# Tuning an antibody against a cyclic nucleotide-binding domain-containing protein

The target, a cyclic nucleotide-binding domain-containing protein from Nitrososphaerota (possibly one domain of it): MGEIGEVMHLARSGRLIVKLSSEARPGEILVDASGKRVGKIAELIGPVKAPYASVIPMTDRTAKLVGAKVFSAGMAKPARRQRR

The starting antibody Fv: VH: EVQLQQSGPELVQPGASVKISCKTSGYTFTDDYMHWVKQSHGKSLEWIGGIDPEDGETSYKQSFKDKATLTVDKSSSTAYMELNSLTSEDSAVYYCATESFIYWGQGTLVTVSA VL: DILLTQSPAILSVSPGERVSFSCRASQSVDENLHWFQQRINGSPRLLIEYVDILGSGIPSRFSGSGSGTDFTLTINSVESEDIADYYCQQYILGIATFGSGTKLEIK

This is the structural model for those sequences.
Amino acid sequence: MGEIGEVMHLARSGRLIVKLSSEARPGEILVDASGKRVGKIAELIGPVKAPYASVIPMTDRTAKLVGAKVFSAGMAKPARRQRR
Amino acid sequence: EVQLQQSGPELVQPGASVKISCKTSGYTFTDDYMHWVKQSHGKSLEWIGGIDPEDGETSYKQSFKDKATLTVDKSSSTAYMELNSLTSEDSAVYYCATESFIYWGQGTLVTVSA
Amino acid sequence: DILLTQSPAILSVSPGERVSFSCRASQSVDENLHWFQQRINGSPRLLIEYVDILGSGIPSRFSGSGSGTDFTLTINSVESEDIADYYCQQYILGIATFGSGTKLEIK
Repeated sequence: MGEIGEVMHLARSGRLIVKLSSEARPGEILVDASGKRVGKIAELIGPVKAPYASVIPMTDRTAKLVGAKVFSAGMAKPARRQRR
Repeated sequence: EVQLQQSGPELVQPGASVKISCKTSGYTFTDDYMHWVKQSHGKSLEWIGGIDPEDGETSYKQSFKDKATLTVDKSSSTAYMELNSLTSEDSAVYYCATESFIYWGQGTLVTVSA
Repeated sequence: DILLTQSPAILSVSPGERVSFSCRASQSVDENLHWFQQRINGSPRLLIEYVDILGSGIPSRFSGSGSGTDFTLTINSVESEDIADYYCQQYILGIATFGSGTKLEIK
């Protein structure tokens, strides 16, 4: 799993705002360090050099995610959907 | 094979309380939020509330805040819902369900007699 | 509170027909919209989560679409085992709401 960034806060819309430390794409599934589902990237926001992701949560524990590191599950899942 | 096994049917008198159990297996109990849902005969599903088994933190739909009490017992991997001050409007099937409502219990029929 | 309105209340179709279920939210629920099937005397069963993600073990004849406030569940070719009630559901910030339901009947 590749580290994507850190959850900064929960927006009023219910979206998680993630500060990105790696390249990420809309539709990518994010997990926490234990592999539990966190959410799906809906859109990228912010400056090109300091991007954030707006993430649709896929867990009920959203408030407890603030400060958590998030990782790409797309790397674990694309083995069956990549250009192979 | 995740399983949520609920306690059996209850026939109770008005004004009484009932406590429904939801025993879980096949996953780590404290990893997932537990939800409770009411379904009156011929009606839609109604969310009651949920509980985080790790620390016991609860949330409730406002209309159930004074009706339902959610608890857990980590040692037995069991969630509970207590309904108080029962009336005929509380007669329903009650379900427990895991986080994201992926797995559901079989339902517990509560009948409040006249 | 967010209200989910399903229409119609009853759908009556022939086997093999394509059918669509409508769910409208009173305000945007983003992609936090899920679909459940409930057969008579059964517990609800997750069909579709997050608008268009097929639940585990769910046949590919089921699909979902929509965004924001207007969502659709589709069965491409209805089978007799699909006789059931169908509910949409949303949850945001730990609060869940179910729709009014649509009953599917086979002629």

Antibody residues are marked HC (heavy chain) or LC (light chain) and numbered sequentially along each chain; unmarked residues belong to the target. All structures and binding outcomes here are model predictions, so experiments might show something different.

The site is rich in positive charge. Acidic HC residues pair with Lys36, Arg61 and Lys64, while acidic LC residues meet Arg15, Arg37 and Lys40. Among these charges, Ile56 and Met58 offer a hydrophobic surface to LC Tyr50, and the loop residue Asp60 hydrogen-bonds to HC His35.

Each trial is compared with the baseline, the best design so far.

## Trial 1: HC D32L/LC N32Q

With HC D32L/LC N32Q, the antibody is predicted to bind more avidly than the starting design. HC Leu32 gives up a salt bridge to Lys36, while the longer LC Gln32 packs against Ile56 and Pro57, which asparagine only grazes. Better packing may outweigh the lost charge pair, though the pose also shifts. Both substitutions carry forward.

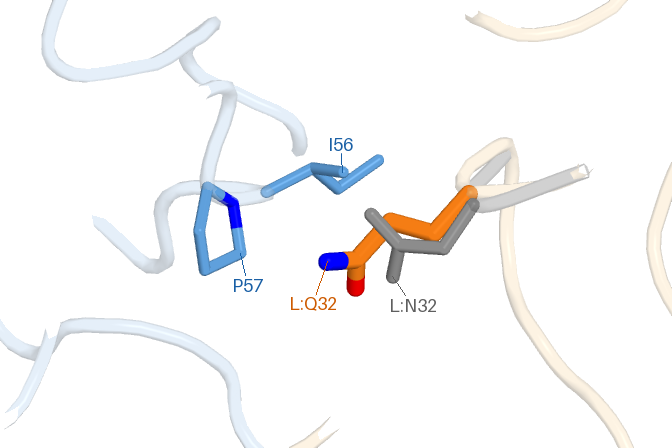
LC N32Q beside Ile56 and Pro57, with the old binder laid onto the new pose (old side chain gray, new orange, target blue). These views use one predicted model apiece and draw its polar contacts as dashes; the text follows the consensus of the predictions, so the two can differ.

## Trial 2: HC E99D/S100M

Predicted affinity decreases after HC E99D/S100M. In CDR-H3, HC Met100 adds packing from Met58 to Asp60, but the shorter HC Asp99 loses the salt bridge to Arg61. Reach may matter more than added bulk here. The baseline stays.

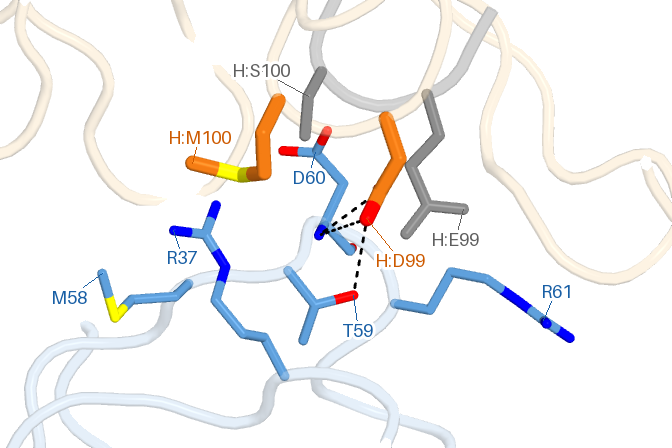
HC E99D/S100M with Met58, Thr59, Asp60 and Arg61.

## Trial 3: HC S100P

If HC S100P is made, binding is expected to be far poorer. The backbone of HC Ser100 hydrogen-bonds to Asp60, and proline has no amide hydrogen to donate. That could be costly in this background, but the variant cannot be placed reliably on the target. Serine stays.

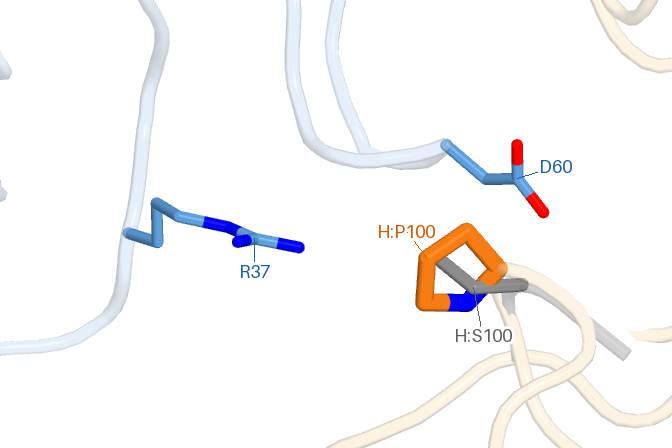
HC S100P with Arg37 and Asp60.

## Trial 4: HC T30W/LC E49D/Y50V

The antibody with HC T30W/LC E49D/Y50V is modelled to bind less avidly than the baseline. HC Trp30 and LC Asp49 preserve the bonds to Arg61 and Arg37, respectively. LC Val50, lacking tyrosine's hydroxyl, loses hydrogen bonds to the Met58 and Thr59 backbone and meets Lys40 and Ile56 in a shifted pose. Those lost bonds are a plausible cause, and the set is dropped.

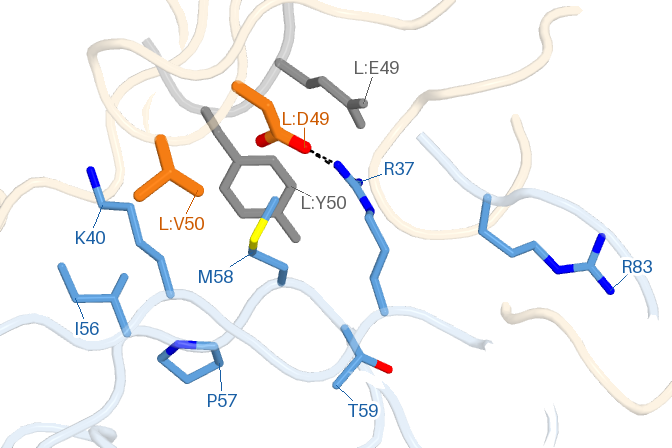
LC E49D/Y50V with Arg37, Lys40, Ile56, Met58 and Thr59.

## Trial 5: HC Y33R/LC D30S/I92V

Computed affinity falls following HC Y33R/LC D30S/I92V. HC Arg33 settles against Asp60, and LC position 92 remains peripheral. LC Ser30 reduces the Arg15 salt bridge to a hydrogen bond and loses packing on Ile56, which may account for the decline. None is kept.

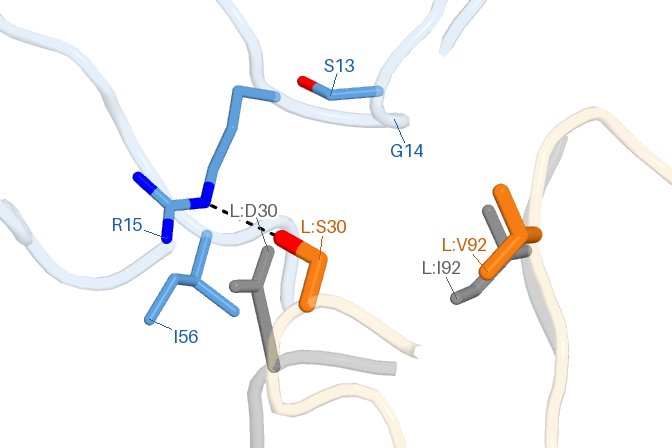
LC D30S/I92V with Ser13, Gly14, Arg15 and Ile56.

## Trial 6: LC D30E/Y50W

With LC D30E/Y50W, binding is predicted to be much poorer. Both side chains grow, perhaps disturbing the fit of LC Asp30 at Arg15 and LC Tyr50 at Arg37 and Met58. No dependable structure emerges to check that idea, and the baseline stands.

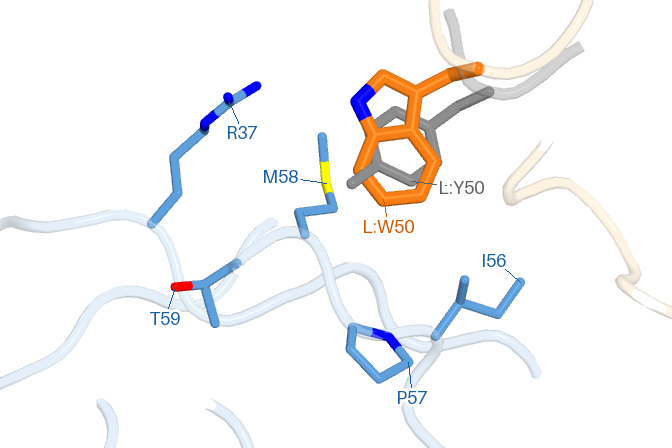
LC Y50W with Arg37 and the stretch from Ile56 to Thr59.

## Trial 7: HC E99G/LC E49D

The HC E99G/LC E49D variant is expected to bind far less avidly. Glycine removes the side chain that reaches Thr59 and Arg61 and may loosen CDR-H3, while aspartate shortens the partner of Arg37. The new pose is too uncertain to interpret, and both are discarded.

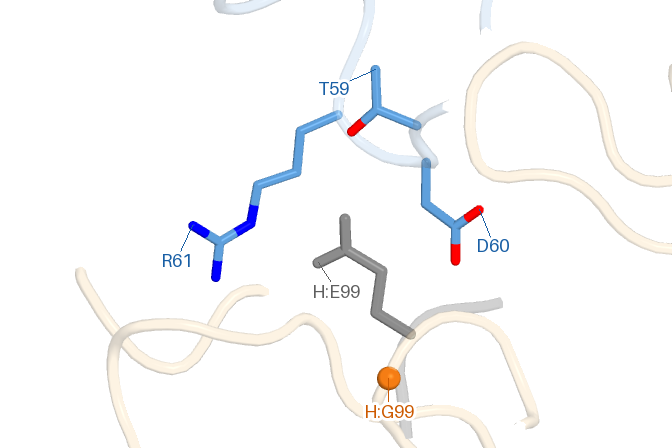
HC E99G laid onto the earlier design's pose, with Thr59, Asp60 and Arg61.

## Trial 8: LC I92K

Predicted affinity is roughly maintained after LC I92K. Isoleucine only brushes Ser13 and Gly14, and lysine only brushes Ser13, so the added charge probably sits too far out to matter. The baseline is unchanged.

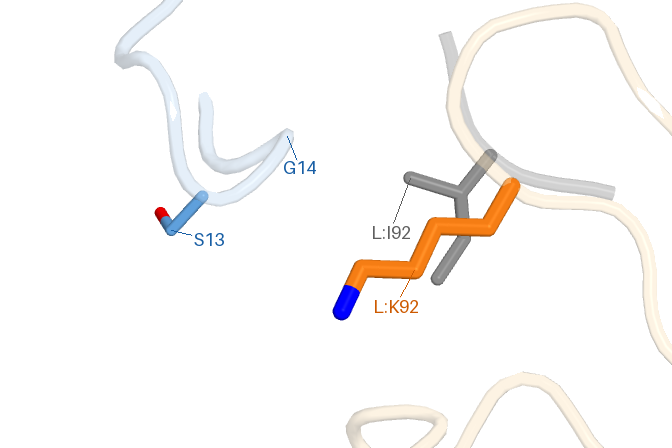
LC I92K with Ser13 and Gly14.

## Trial 9: HC I102K

If HC I102K is made, modelled binding is comparable. Neither side chain at this CDR-H3 position holds a lasting contact with the target, which fits the neutral result. Isoleucine remains.

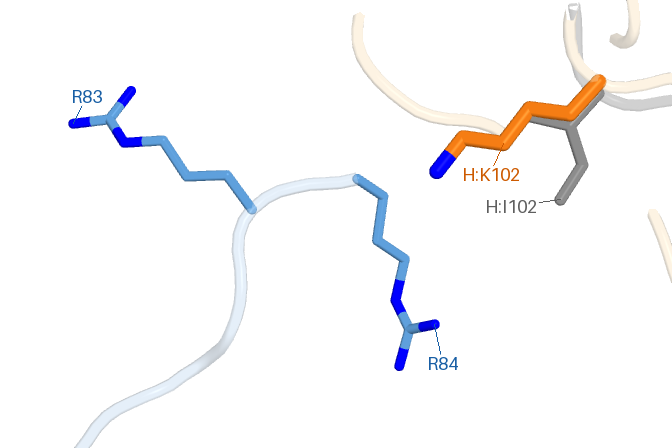
HC I102K with Arg83 and Arg84.

## Trial 10: LC D52V

The antibody with LC D52V is predicted to bind about as avidly as the baseline. The pose moves, but neither residue at this CDR-L2 position consistently engages the target. Valine is not adopted.

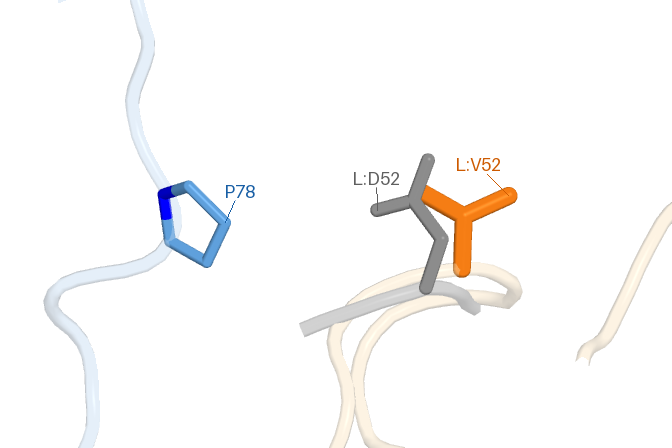
LC D52V with Pro78.

## Trial 11: LC Y91L

Computed affinity increases with LC Y91L. Leucine rests against Asp60 as tyrosine does, and the gains appear elsewhere: HC Asp31, HC Tyr33 and HC Asp52 all add contacts with Arg61. A smaller residue in CDR-L3 may let this target loop sit closer to the HC. This becomes the baseline.

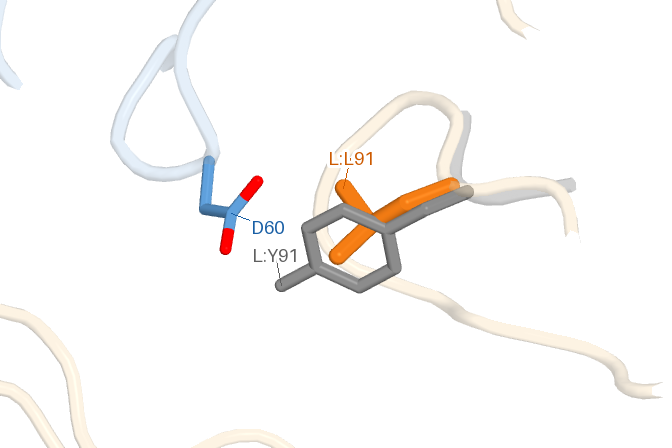
LC Y91L with Asp60.

## Trial 12: HC D31S/S100P/I102A

With HC D31S/S100P/I102A, binding is expected to be better. HC Ser31 keeps a backbone bond to Arg61 but loses the one to Lys36, and HC Pro100 trades its hydrogen bond to Asp60 for packing. The target's C-terminal tail gains partners: HC Ala102 packs against Arg81, and HC Glu99 forms a salt bridge with it.

All three carry forward, including the proline that fares badly in trial 3. Its effect apparently depends on its surroundings, perhaps the smaller HC Ala102 or LC Leu91.

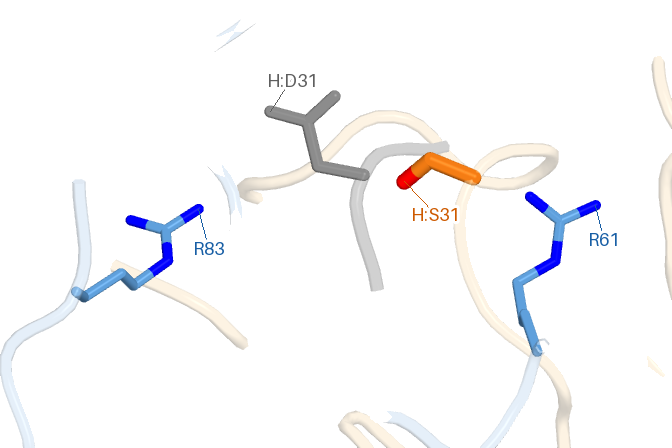
HC D31S with Arg61 and Arg83.

## Trial 13: HC Y33N/LC D30S/E49S

The HC Y33N/LC D30S/E49S variant is modelled to bind far less avidly. HC Asn33 gains hydrogen bonds to Asp60 and Arg61, but the serines erase salt bridges to Arg15, Arg37 and Arg81. The pose shifts, and HC Glu99 also releases Arg81. Removing acids opposite so basic a surface is the likely problem. The baseline holds.

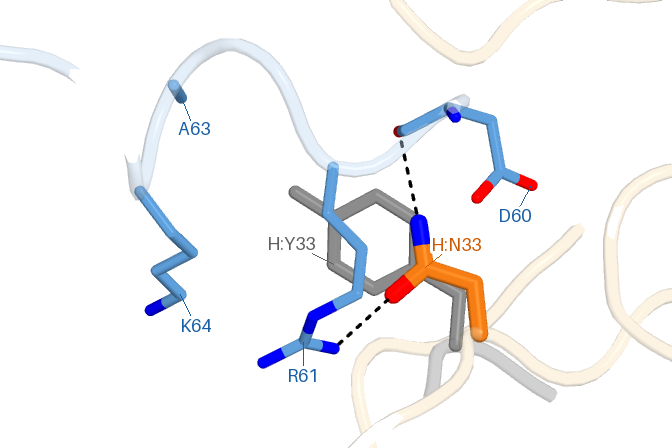
HC Y33N with Asp60, Arg61, Ala63 and Lys64.

## Trial 14: LC D30N/L54F/I92N

Predicted affinity drops sharply after LC D30N/L54F/I92N. LC Asn30 still touches Arg15, without the charge pairing. LC Phe54 lies against Arg80 and Arg81 but loses the backbone-to-backbone bonds with Ala79 and Arg81. A new bond from LC Asn92 to Ser13 seemingly cannot compensate, and all three are dropped.

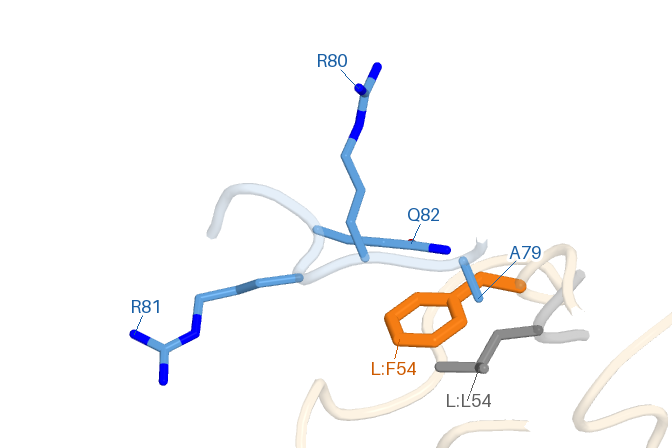
LC L54F with Ala79, Arg80, Arg81 and Gln82.

## Trial 15: HC Y27M/LC Y50M/L91V

If HC Y27M/LC Y50M/L91V is made, computed binding is far poorer. LC Met50 still packs against Met58 but forfeits hydrogen bonds to Met58, Thr59 and Lys77. LC Val91 scarcely reaches Asp60, and HC Met27 loses a faint contact with Arg83. As the pose moves, HC Glu99 lets go of Arg81, so several losses may add up. Nothing carries forward.

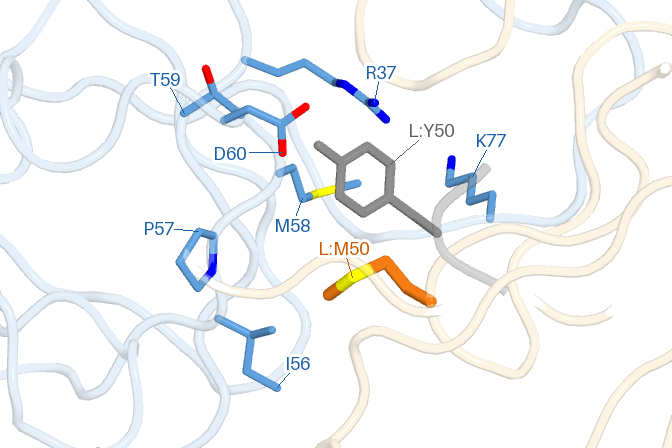
LC Y50M with Ile56, Met58, Thr59 and Lys77.

## Trial 16: HC G26A/Y33L/LC S56Y

The antibody with HC G26A/Y33L/LC S56Y is predicted to bind more avidly. HC Leu33 preserves packing on Asp60 and Arg61, while HC Ala26 makes no stable contact. LC Tyr56 exchanges a hydrogen bond to Arg81 for packing against Arg83, a natural partner for an aromatic ring. HC Val2 and HC Leu32 also pick up Arg84, suggesting that a broader hold on the tail helps. All three are kept.

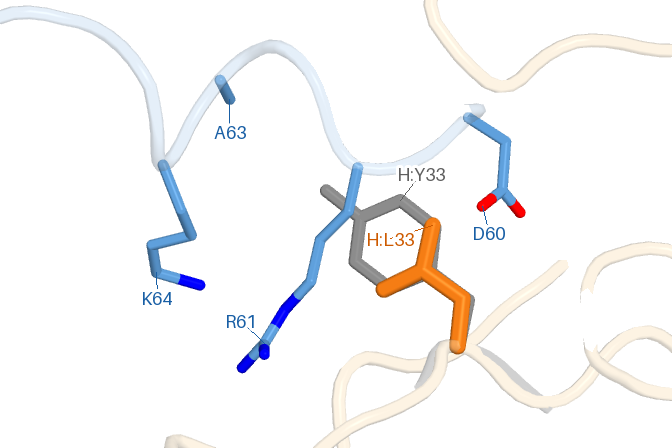
HC Y33L with Asp60, Arg61, Ala63 and Lys64.

## What this target wants

The best design comes from trial 16 and is predicted to bind far better than the start. It combines HC G26A/D31S/D32L/Y33L/S100P/I102A with LC N32Q/S56Y/Y91L.

Its sequence: VH: EVQLQQSGPELVQPGASVKISCKTSAYTFTSLLMHWVKQSHGKSLEWIGGIDPEDGETSYKQSFKDKATLTVDKSSSTAYMELNSLTSEDSAVYYCATEPFAYWGQGTLVTVSA VL: DILLTQSPAILSVSPGERVSFSCRASQSVDEQLHWFQQRINGSPRLLIEYVDILGYGIPSRFSGSGSGTDFTLTINSVESEDIADYYCQQLILGIATFGSGTKLEIK

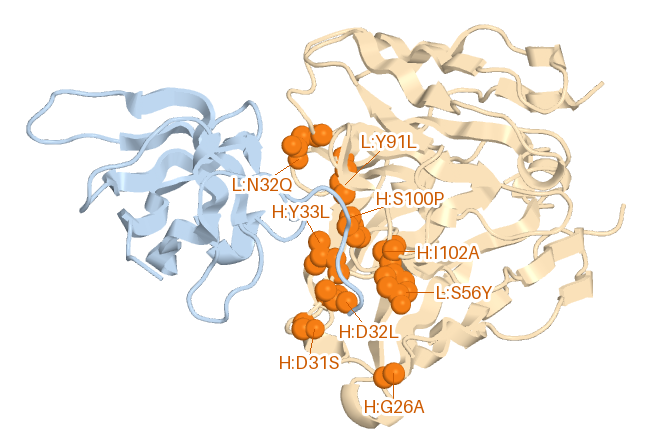
The final complex, with the target pale blue, the antibody pale orange and the changed side chains as orange spheres.

The predictions favor acids facing the target's basic residues: LC Asp30 at Arg15, LC Glu49 at Arg37 and Arg81, and HC Glu99 at Arg81 and Arg84. Every trial altering one of these fares worse, though always alongside other substitutions. HC Asp52, HC Glu54 and HC Asp55, never varied, cover Arg61 and Lys64.

In the center, they favor LC Tyr50, which both packs and hydrogen-bonds to the target backbone, with LC Gln32 reaching Pro57. Around Asp60, leucine suits LC position 91 and is accommodated at HC position 33. LC Y91L is the only improvement isolated as a single substitution.

Along the tail, the favored design has backbone pairing from LC Leu54, a small HC Ala102 beside Arg81, and LC Tyr56 and HC Leu32 against Arg83 and Arg84.

The predictions argue against neutralizing or shortening the paired acids, replacing LC Tyr50, or giving up bonds to the tail. They support HC Pro100 only together with its accompanying substitutions.